# Designing a minibinder for a Vibrio ATPase

The target is an ATPase from Vibrio, possibly a single domain of it: MDIKNQFNTKTIEVDKDKIRSLIQAAEIAKEKASRHLEKARKDLEHYQSEQRCLNAMIEYERNLNERKDVYKTNCFSGILSKSKDVERYSNISLGECISGDFTQRLLKVNKTIESIEEIITIYTNAYTFSERDIENLNNILADPFREQVFDSSVLEYI

The starting design is a 63-residue minibinder: MSSSSSSSSKSLKKAEKKIKKADPSDKAFYETLLKLHKSGKLPPEVNEAVLEELERYAESEDD

Modelled complex:
Amino acid sequence: MDIKNQFNTKTIEVDKDKIRSLIQAAEIAKEKASRHLEKARKDLEHYQSEQRCLNAMIEYERNLNERKDVYKTNCFSGILSKSKDVERYSNISLGECISGDFTQRLLKVNKTIESIEEIITIYTNAYTFSERDIENLNNILADPFREQVFDSSVLEYI
Amino acid sequence: MSSSSSSSSKSLKKAEKKIKKADPSDKAFYETLLKLHKSGKLPPEVNEAVLEELERYAESEDD
């Protein structure tokens, strides 16, 4: 009777298996991103611990050097005569021997932290895009006749 | 089983072993941290940061 009506109903059933395949691929991508984020967050915590230690040591060295400078100035000018005793032994030795190594290492740690933060950004975006793709694809499965608004990533799977 | 000494001492000995195997850069750095910690001359807040890093090093990079 109405061949046109049969015409309109047949094209949509074919897409479900492809949509399910795309959902599976997006779930895998999401899980991969999640594993990378977990590792990156652990690595970040480790290097931030080293960074805190280095900052504490560099600040300590700076404070020691400032005290040594005040002592030298006061002794040289004759203002203070003899009220600094214990600090000259250990503080001078520790501060001067290690300052350059801590600063150099902090530069490397800071660079590593920046690299890890970039990795976190990349995989956070990948996770978010995968979540959105899964949601959109499931909406298509629930209503295959629905007007579809895809971003280009979903169209690429076709 | 005294209060806290056995736990920290175990981690420090583990760090010492790991330091001996470390490459020259890590070895120099962690030997310096260990020396300063054992000297007892660091301010408490600095000493705490040093000890925390030594404990992290001992635990997170096992051979």

All structures and binding effects here are computed, and none has been measured in an experiment.

1. What happens when binder Asp26 changes to Glu and Ala49 to Ser? The design is predicted to bind much more weakly than the starting sequence, which remains our reference. Asp26, on the binder's second helix, forms a salt bridge with target Arg105, whereas the longer Glu only grazes it. Position 49, on the third helix, brushes target Cys53 and Ala56 either way. The lost bridge is a plausible cause, though the two changes cannot be separated.

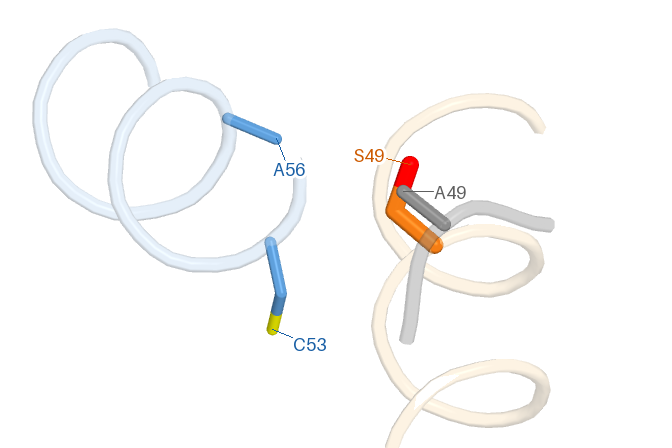
Ala49 to Ser beside target Cys53 and Ala56, with the old side chain gray, the new one orange and target residues blue. The close-ups each come from a single predicted structure, whose polar contacts are dashed; the text counts only contacts that most of the models share.

2. How does the binder respond to Asp26 to Lys with Glu53 to Arg? The pair is predicted to impair binding severely and is dropped. No reliable bound structure emerges. Lys would put a positive charge where Asp26 pairs with target Arg105, which may be repulsive. Glu53, on the third helix, normally hydrogen-bonds to target Ser49 and the Glu50 backbone, and those bonds could also be at risk.

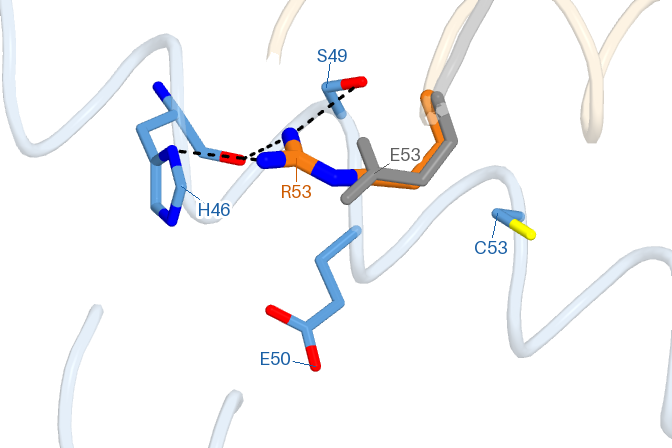
Glu53 to Arg, with target His46, Ser49, Glu50 and Cys53.

3. What about Val50 to Trp and Arg56 to Ser, both on the binder's third helix? Predicted binding is far weaker, so neither is kept. In the reference, Val50 rests against target Met57 and Arg56 against target His46. Trp may be too bulky for the first spot and Ser too short for the second, but the variant has no dependable placement to check this against.

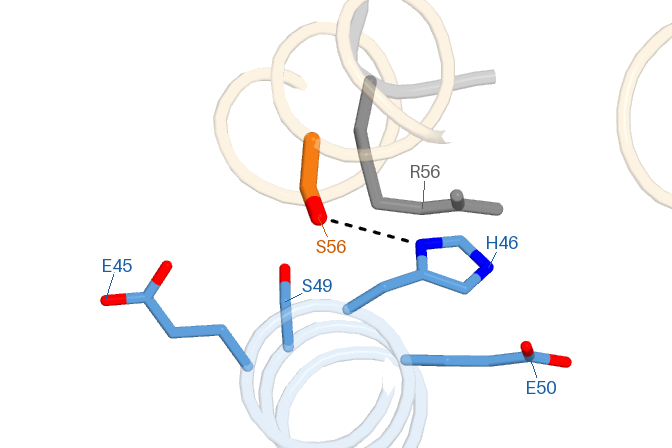
Arg56 to Ser, with target Glu45, His46, Ser49 and Glu50.

4. What comes of changing binder Ala28 to Ser, Arg56 to Ile and Asp62 to Ile? This design is predicted to bind more tightly and becomes the reference. Position 28, on the second helix, makes no lasting target contact in either form. Ile56 lies against target His46, as Arg did, while Ile62 in the tail begins to brush target Asp43 and His46. Uncharged side chains may suit this acid-flanked histidine, but no single change can take the credit.

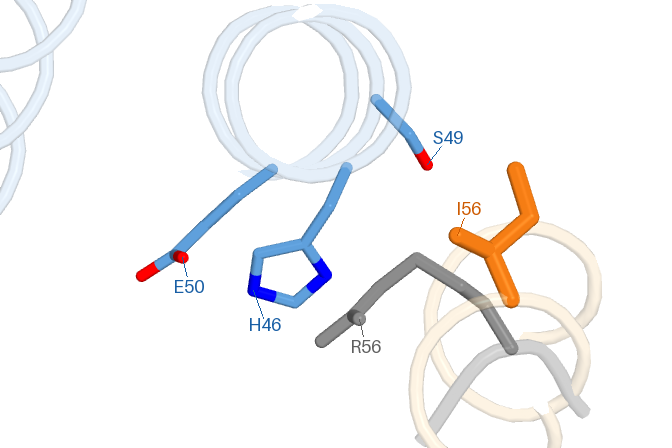
Arg56 to Ile, with target His46, Ser49 and Glu50.

5. Does changing binder Tyr57 to Phe matter? Predicted binding hardly moves, and Tyr stays. This third-helix residue only skims target His46, and Phe loses even that. The hydroxyl seems to contribute little here.

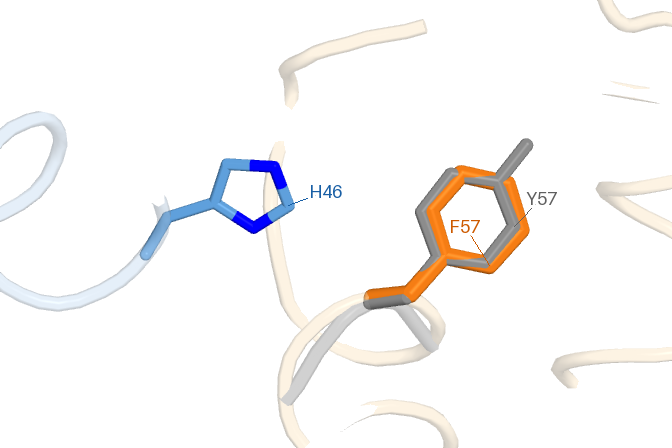
Tyr57 to Phe near target His46, with the old binder overlaid on the new pose.

6. What does Lys35 to Gln do on the binder's second helix? It is predicted to leave binding about the same and is not adopted. A faint contact with target Glu96 gives way to equally faint ones with Ile79, Leu80 and Ser83. Binder Leu36 also settles against target Phe76 and Ile79, with no evident benefit.

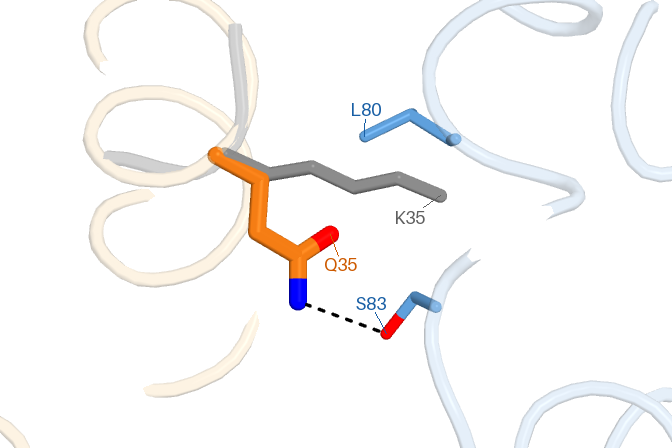
Lys35 to Gln near target Leu80 and Ser83, with the old binder overlaid on the new pose.

7. How do binder Ser25 to His and Pro43 to Met fare together? They are predicted to impair binding greatly and are discarded. Position 25, on the second helix, grazes target Arg105 either way. Met43 leans on target Tyr60 as Pro did, but binder Val46 loses its contact with target Ala56. Proline's rigidity may help shape the loop leading into the third helix, though these small contact differences do not explain so large a drop.

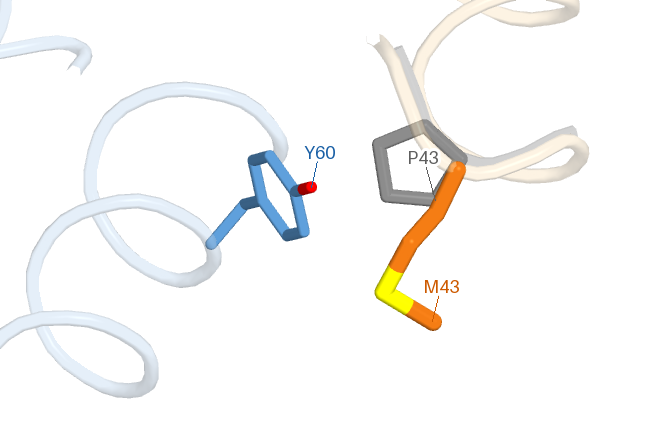
Pro43 to Met beside target Tyr60.

8. What follows from binder Leu36 to Ala with Glu53 to Tyr? The pair is predicted to improve binding, and both changes enter the reference. Leu36, on the second helix, only brushes target Met57, Cys97 and Ile98, and Ala still brushes Met57. Glu53 holds its negative charge close to that of target Glu50. Tyr instead hydrogen-bonds to Glu50 and spreads across target His46, Ser49, Glu50 and Cys53. Relief of that repulsion is a likely contributor, although this step does not isolate it.

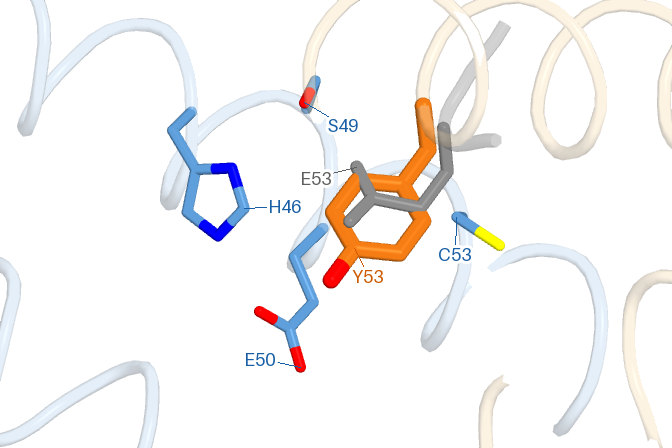
Glu53 to Tyr, with target His46, Ser49, Glu50 and Cys53.

9. What if Lys41, in the binder's loop, becomes Gly? The prediction shows no real difference in binding, so Lys is retained. Both residues make only glancing contact with target Tyr60, suggesting that this side chain does little at the interface.

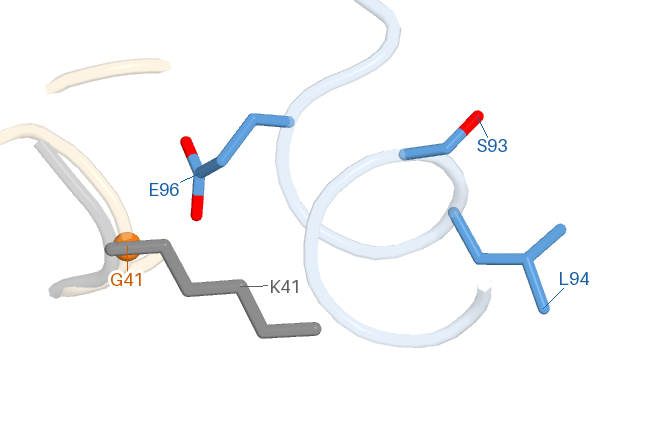
Lys41 to Gly, with target Ser93, Leu94 and Glu96.

10. What is the effect of binder Ala36 to Trp? Binding is predicted to be much the same, and Ala stays. The large ring makes fuller contact with target Met57. Binder Leu33 also gains target Phe102 and Val46 gains Met57, while Ile62 leaves target Asp43, which it rests against in the current reference. Position 36 appears to accept very different sizes.

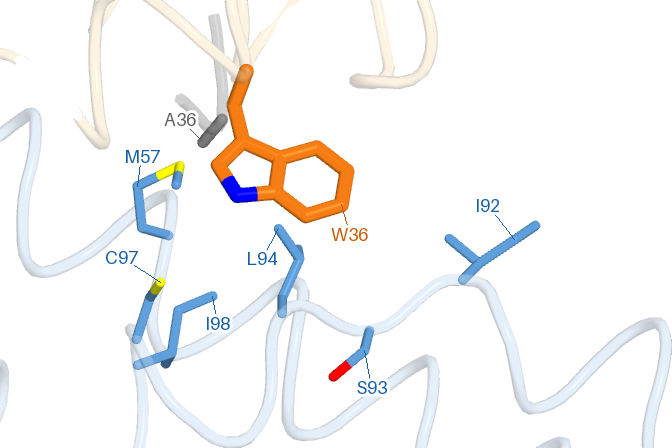
Ala36 to Trp, with target Met57, Ile92, Ser93, Leu94, Cys97 and Ile98.

11. Where does binder Phe29 to Met lead? Predicted binding holds level, and the reference keeps Phe. From the second helix, its ring reaches target Glu50, Leu54, Phe102 and Arg105. Met retains only the last two, while binder Leu33 picks up Phe102. A flexible hydrophobic side chain seems adequate, perhaps because its neighbor compensates.

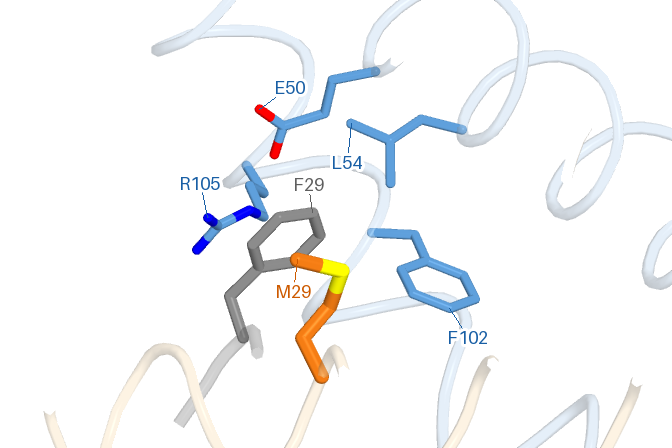
Phe29 to Met, with target Glu50, Leu54, Phe102 and Arg105.

12. How does the combination of binder Lys35 to Glu, Ile56 to Phe and Ser60 to Thr perform? It is predicted to bind more weakly and is set aside. Position 35 has no stable target contact either way. Phe56 adds target Ser49 to the Glu45 and His46 that Ile already meets, and Thr60 in the tail presses closer to His46. Binder Tyr30 gains a hydrogen bond to target Arg105 and Leu33 reaches target Met57, but Phe29 loses target Glu50 and Tyr57 loses His46. Crowding around that histidine is one possible explanation.

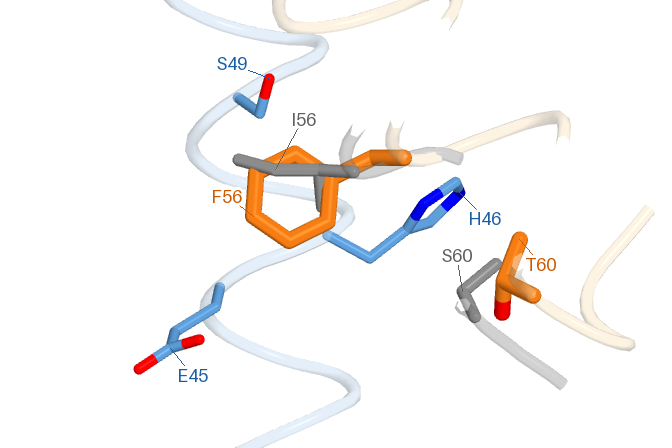
Ile56 to Phe and Ser60 to Thr, with target Glu45, His46 and Ser49.

13. What results from Val46 to Arg and Tyr57 to Gln on the binder's third helix? The design is predicted to bind far more weakly and goes no further. Val46 normally nestles against target Ala56 and Tyr60, and Tyr57 against His46. The variant docks differently, with Arg46 forming a salt bridge to target Glu118 and touching Ile122, and Gln57 hydrogen-bonding to target Tyr47. A long, charged side chain probably fits Val46's hydrophobic spot poorly, though Gln may share the blame.

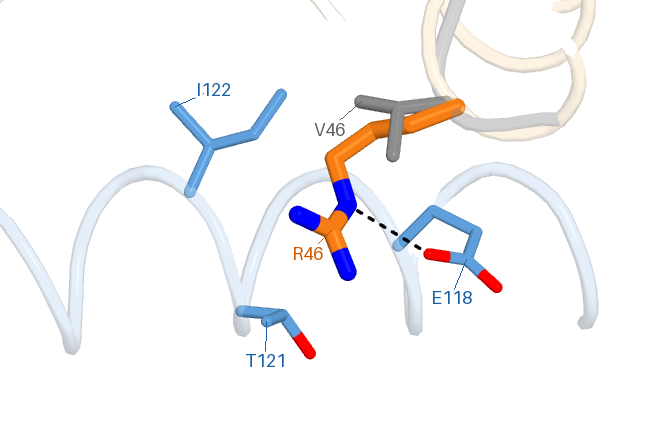
Val46 to Arg near target Glu118, Thr121 and Ile122, with the old binder overlaid on the new pose.

14. How does binder Tyr53 to Gln compare? It is predicted to bind about equally well, so Tyr remains. Gln gives up target His46 but still lies against Ser49, Glu50 and Cys53, hydrogen-bonding to Ser49 and the Glu50 backbone. Binder Val50, Tyr57 and Ile62 each lose a contact. Gln closely resembles the original Glu without its charge, which suggests that neutrality matters more here than a ring.

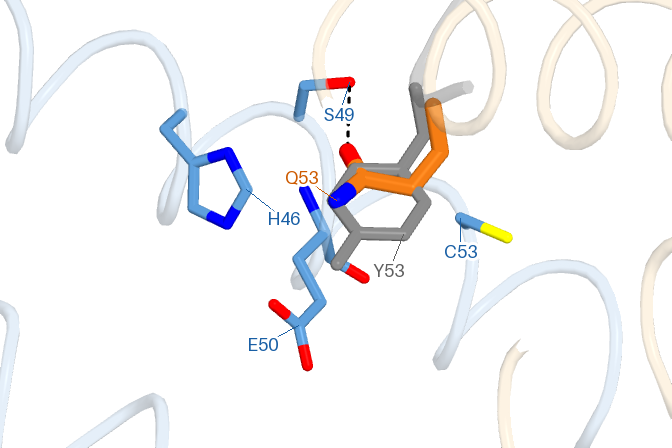
Tyr53 to Gln, with target His46, Ser49, Glu50 and Cys53.

15. What happens with binder Tyr30 to Val and Ile62 to Glu? Predicted binding is essentially unchanged, and neither is carried forward. Val30, on the second helix, loses Tyr's light touch on target Arg105, and Glu62 abandons Ile's contacts with target Asp43, His46 and Tyr47. Binder Tyr53 and Tyr57 also lose His46, and Tyr53 its hydrogen bond to target Glu50. Meanwhile, binder Ser25 gains a hydrogen bond to Arg105 and Leu33 meets target Met57. The tail's contacts may be dispensable, or these gains may offset the losses.

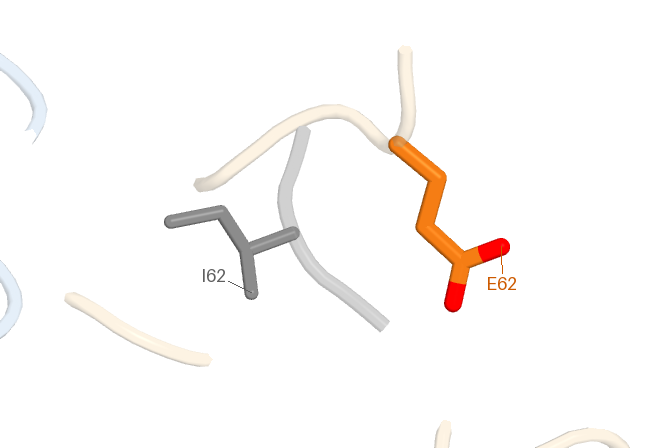
Ile62 to Glu, with the old binder overlaid on the new pose and no target residue close enough to draw.

16. What do binder Pro43 to Leu and Ala49 to Phe do? They are predicted to impair binding sharply, leaving the reference as it is. The binder shifts, and position 43 moves from target Tyr60 to Leu64. Where Ala49 only skims the surface, Phe presses on target Ala56, Met57 and Tyr60. Binder Phe29 loses target Glu50 and Leu54, and Leu33 loses target Cys53, despite new contacts such as a salt bridge from Asp26 to target Lys108. The ring may wedge the helices apart, and losing proline may alter the loop.

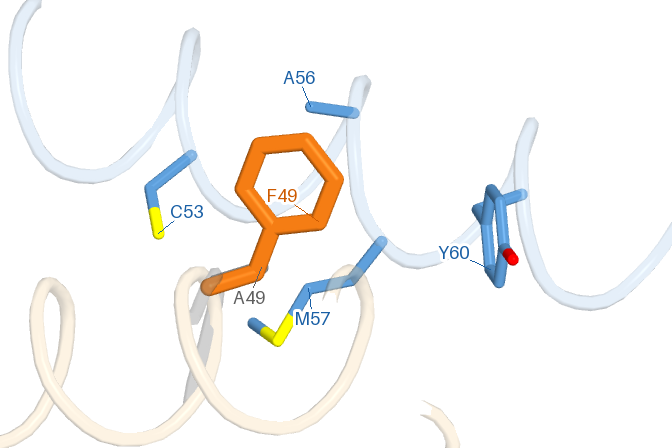
Ala49 to Phe near target Cys53, Ala56, Met57 and Tyr60, with the old binder overlaid on the new pose.

17. What does binder Tyr53 to Arg bring? The variant is predicted to bind more weakly, so Tyr is kept. Arg forms a salt bridge with target Glu50 and hydrogen bonds to His46 and Ser49, which looks attractive. However, binder Val50 loses target Cys53 and Tyr57 loses His46. Gln loses those too without a penalty, so the cost may instead lie in partly burying a long, charged side chain.

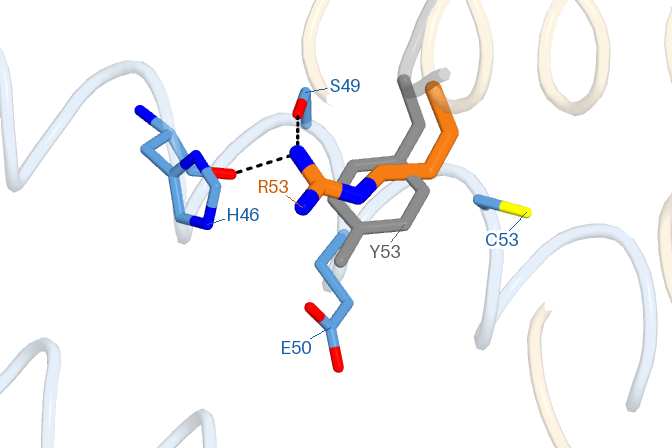
Tyr53 to Arg, with target His46, Ser49, Glu50 and Cys53.

18. Does Glu52 to Ser on the binder's third helix make a difference? None of note is predicted for binding, and Glu stays. Its salt bridge with target Arg52 disappears, and Ser merely grazes target Ser49. The bridge seems to add little, as is common for charge pairs exposed to water.

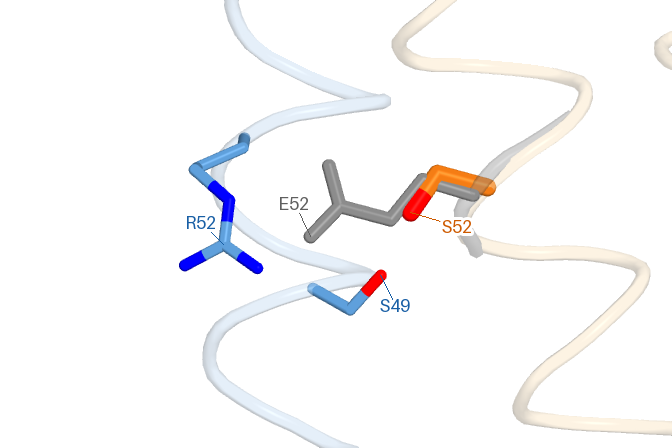
Glu52 to Ser, with target Ser49 and Arg52.

19. And what of binder Tyr53 to His? This change is predicted to improve binding and gives the new reference. His keeps Tyr's contacts with target His46, Ser49, Glu50 and Cys53, while hydrogen-bonding to Ser49 and the Glu50 backbone as Gln does. A compact, largely neutral ring appears to combine the advantages of both.

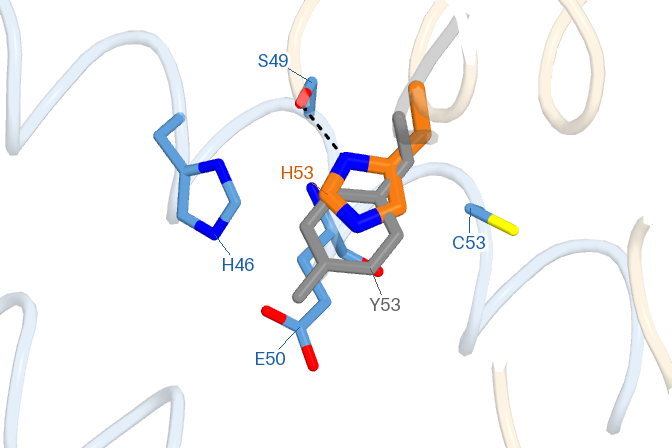
Tyr53 to His, with target His46, Ser49, Glu50 and Cys53.

The best design overall comes from step 19 and is predicted to bind much more tightly than the start. It carries Ala28 to Ser, Leu36 to Ala, Glu53 to His, Arg56 to Ile and Asp62 to Ile: MSSSSSSSSKSLKKAEKKIKKADPSDKSFYETLLKAHKSGKLPPEVNEAVLEHLEIYAESEID

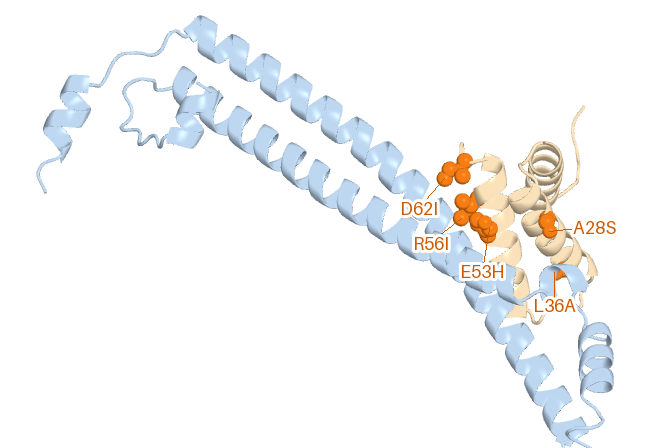
The final complex, with the target pale blue, the binder pale orange and side chains that differ from the start as orange spheres.

So what does this target want? The predictions favor a largely hydrophobic binder face with a few well-placed polar groups. Binder Phe29, or Met, covers target Phe102 and Arg105, with Thr32 and Leu33 alongside. Leu42, Pro43, Val46 and Val50 cover target Cys53, Ala56, Met57 and Tyr60. Asp26 supplies a short acidic partner for Arg105. The clearest preference is at binder position 53, where a neutral hydrogen-bonding side chain suits target Ser49 and Glu50, with His ahead of Tyr and Gln. Ile56 and Tyr57 sit against target His46, while Ile62 and the Glu52 salt bridge look optional.

The predictions argue against a charge at binder position 53. They also counsel against replacing Asp26 or Pro43, putting a charge at 46, or adding bulk at 49, 50 or 56, though each of these warnings rests on changes made in combination. Extra contacts alone do not reliably give tighter predicted binding, especially when they come with a shift away from this helical surface.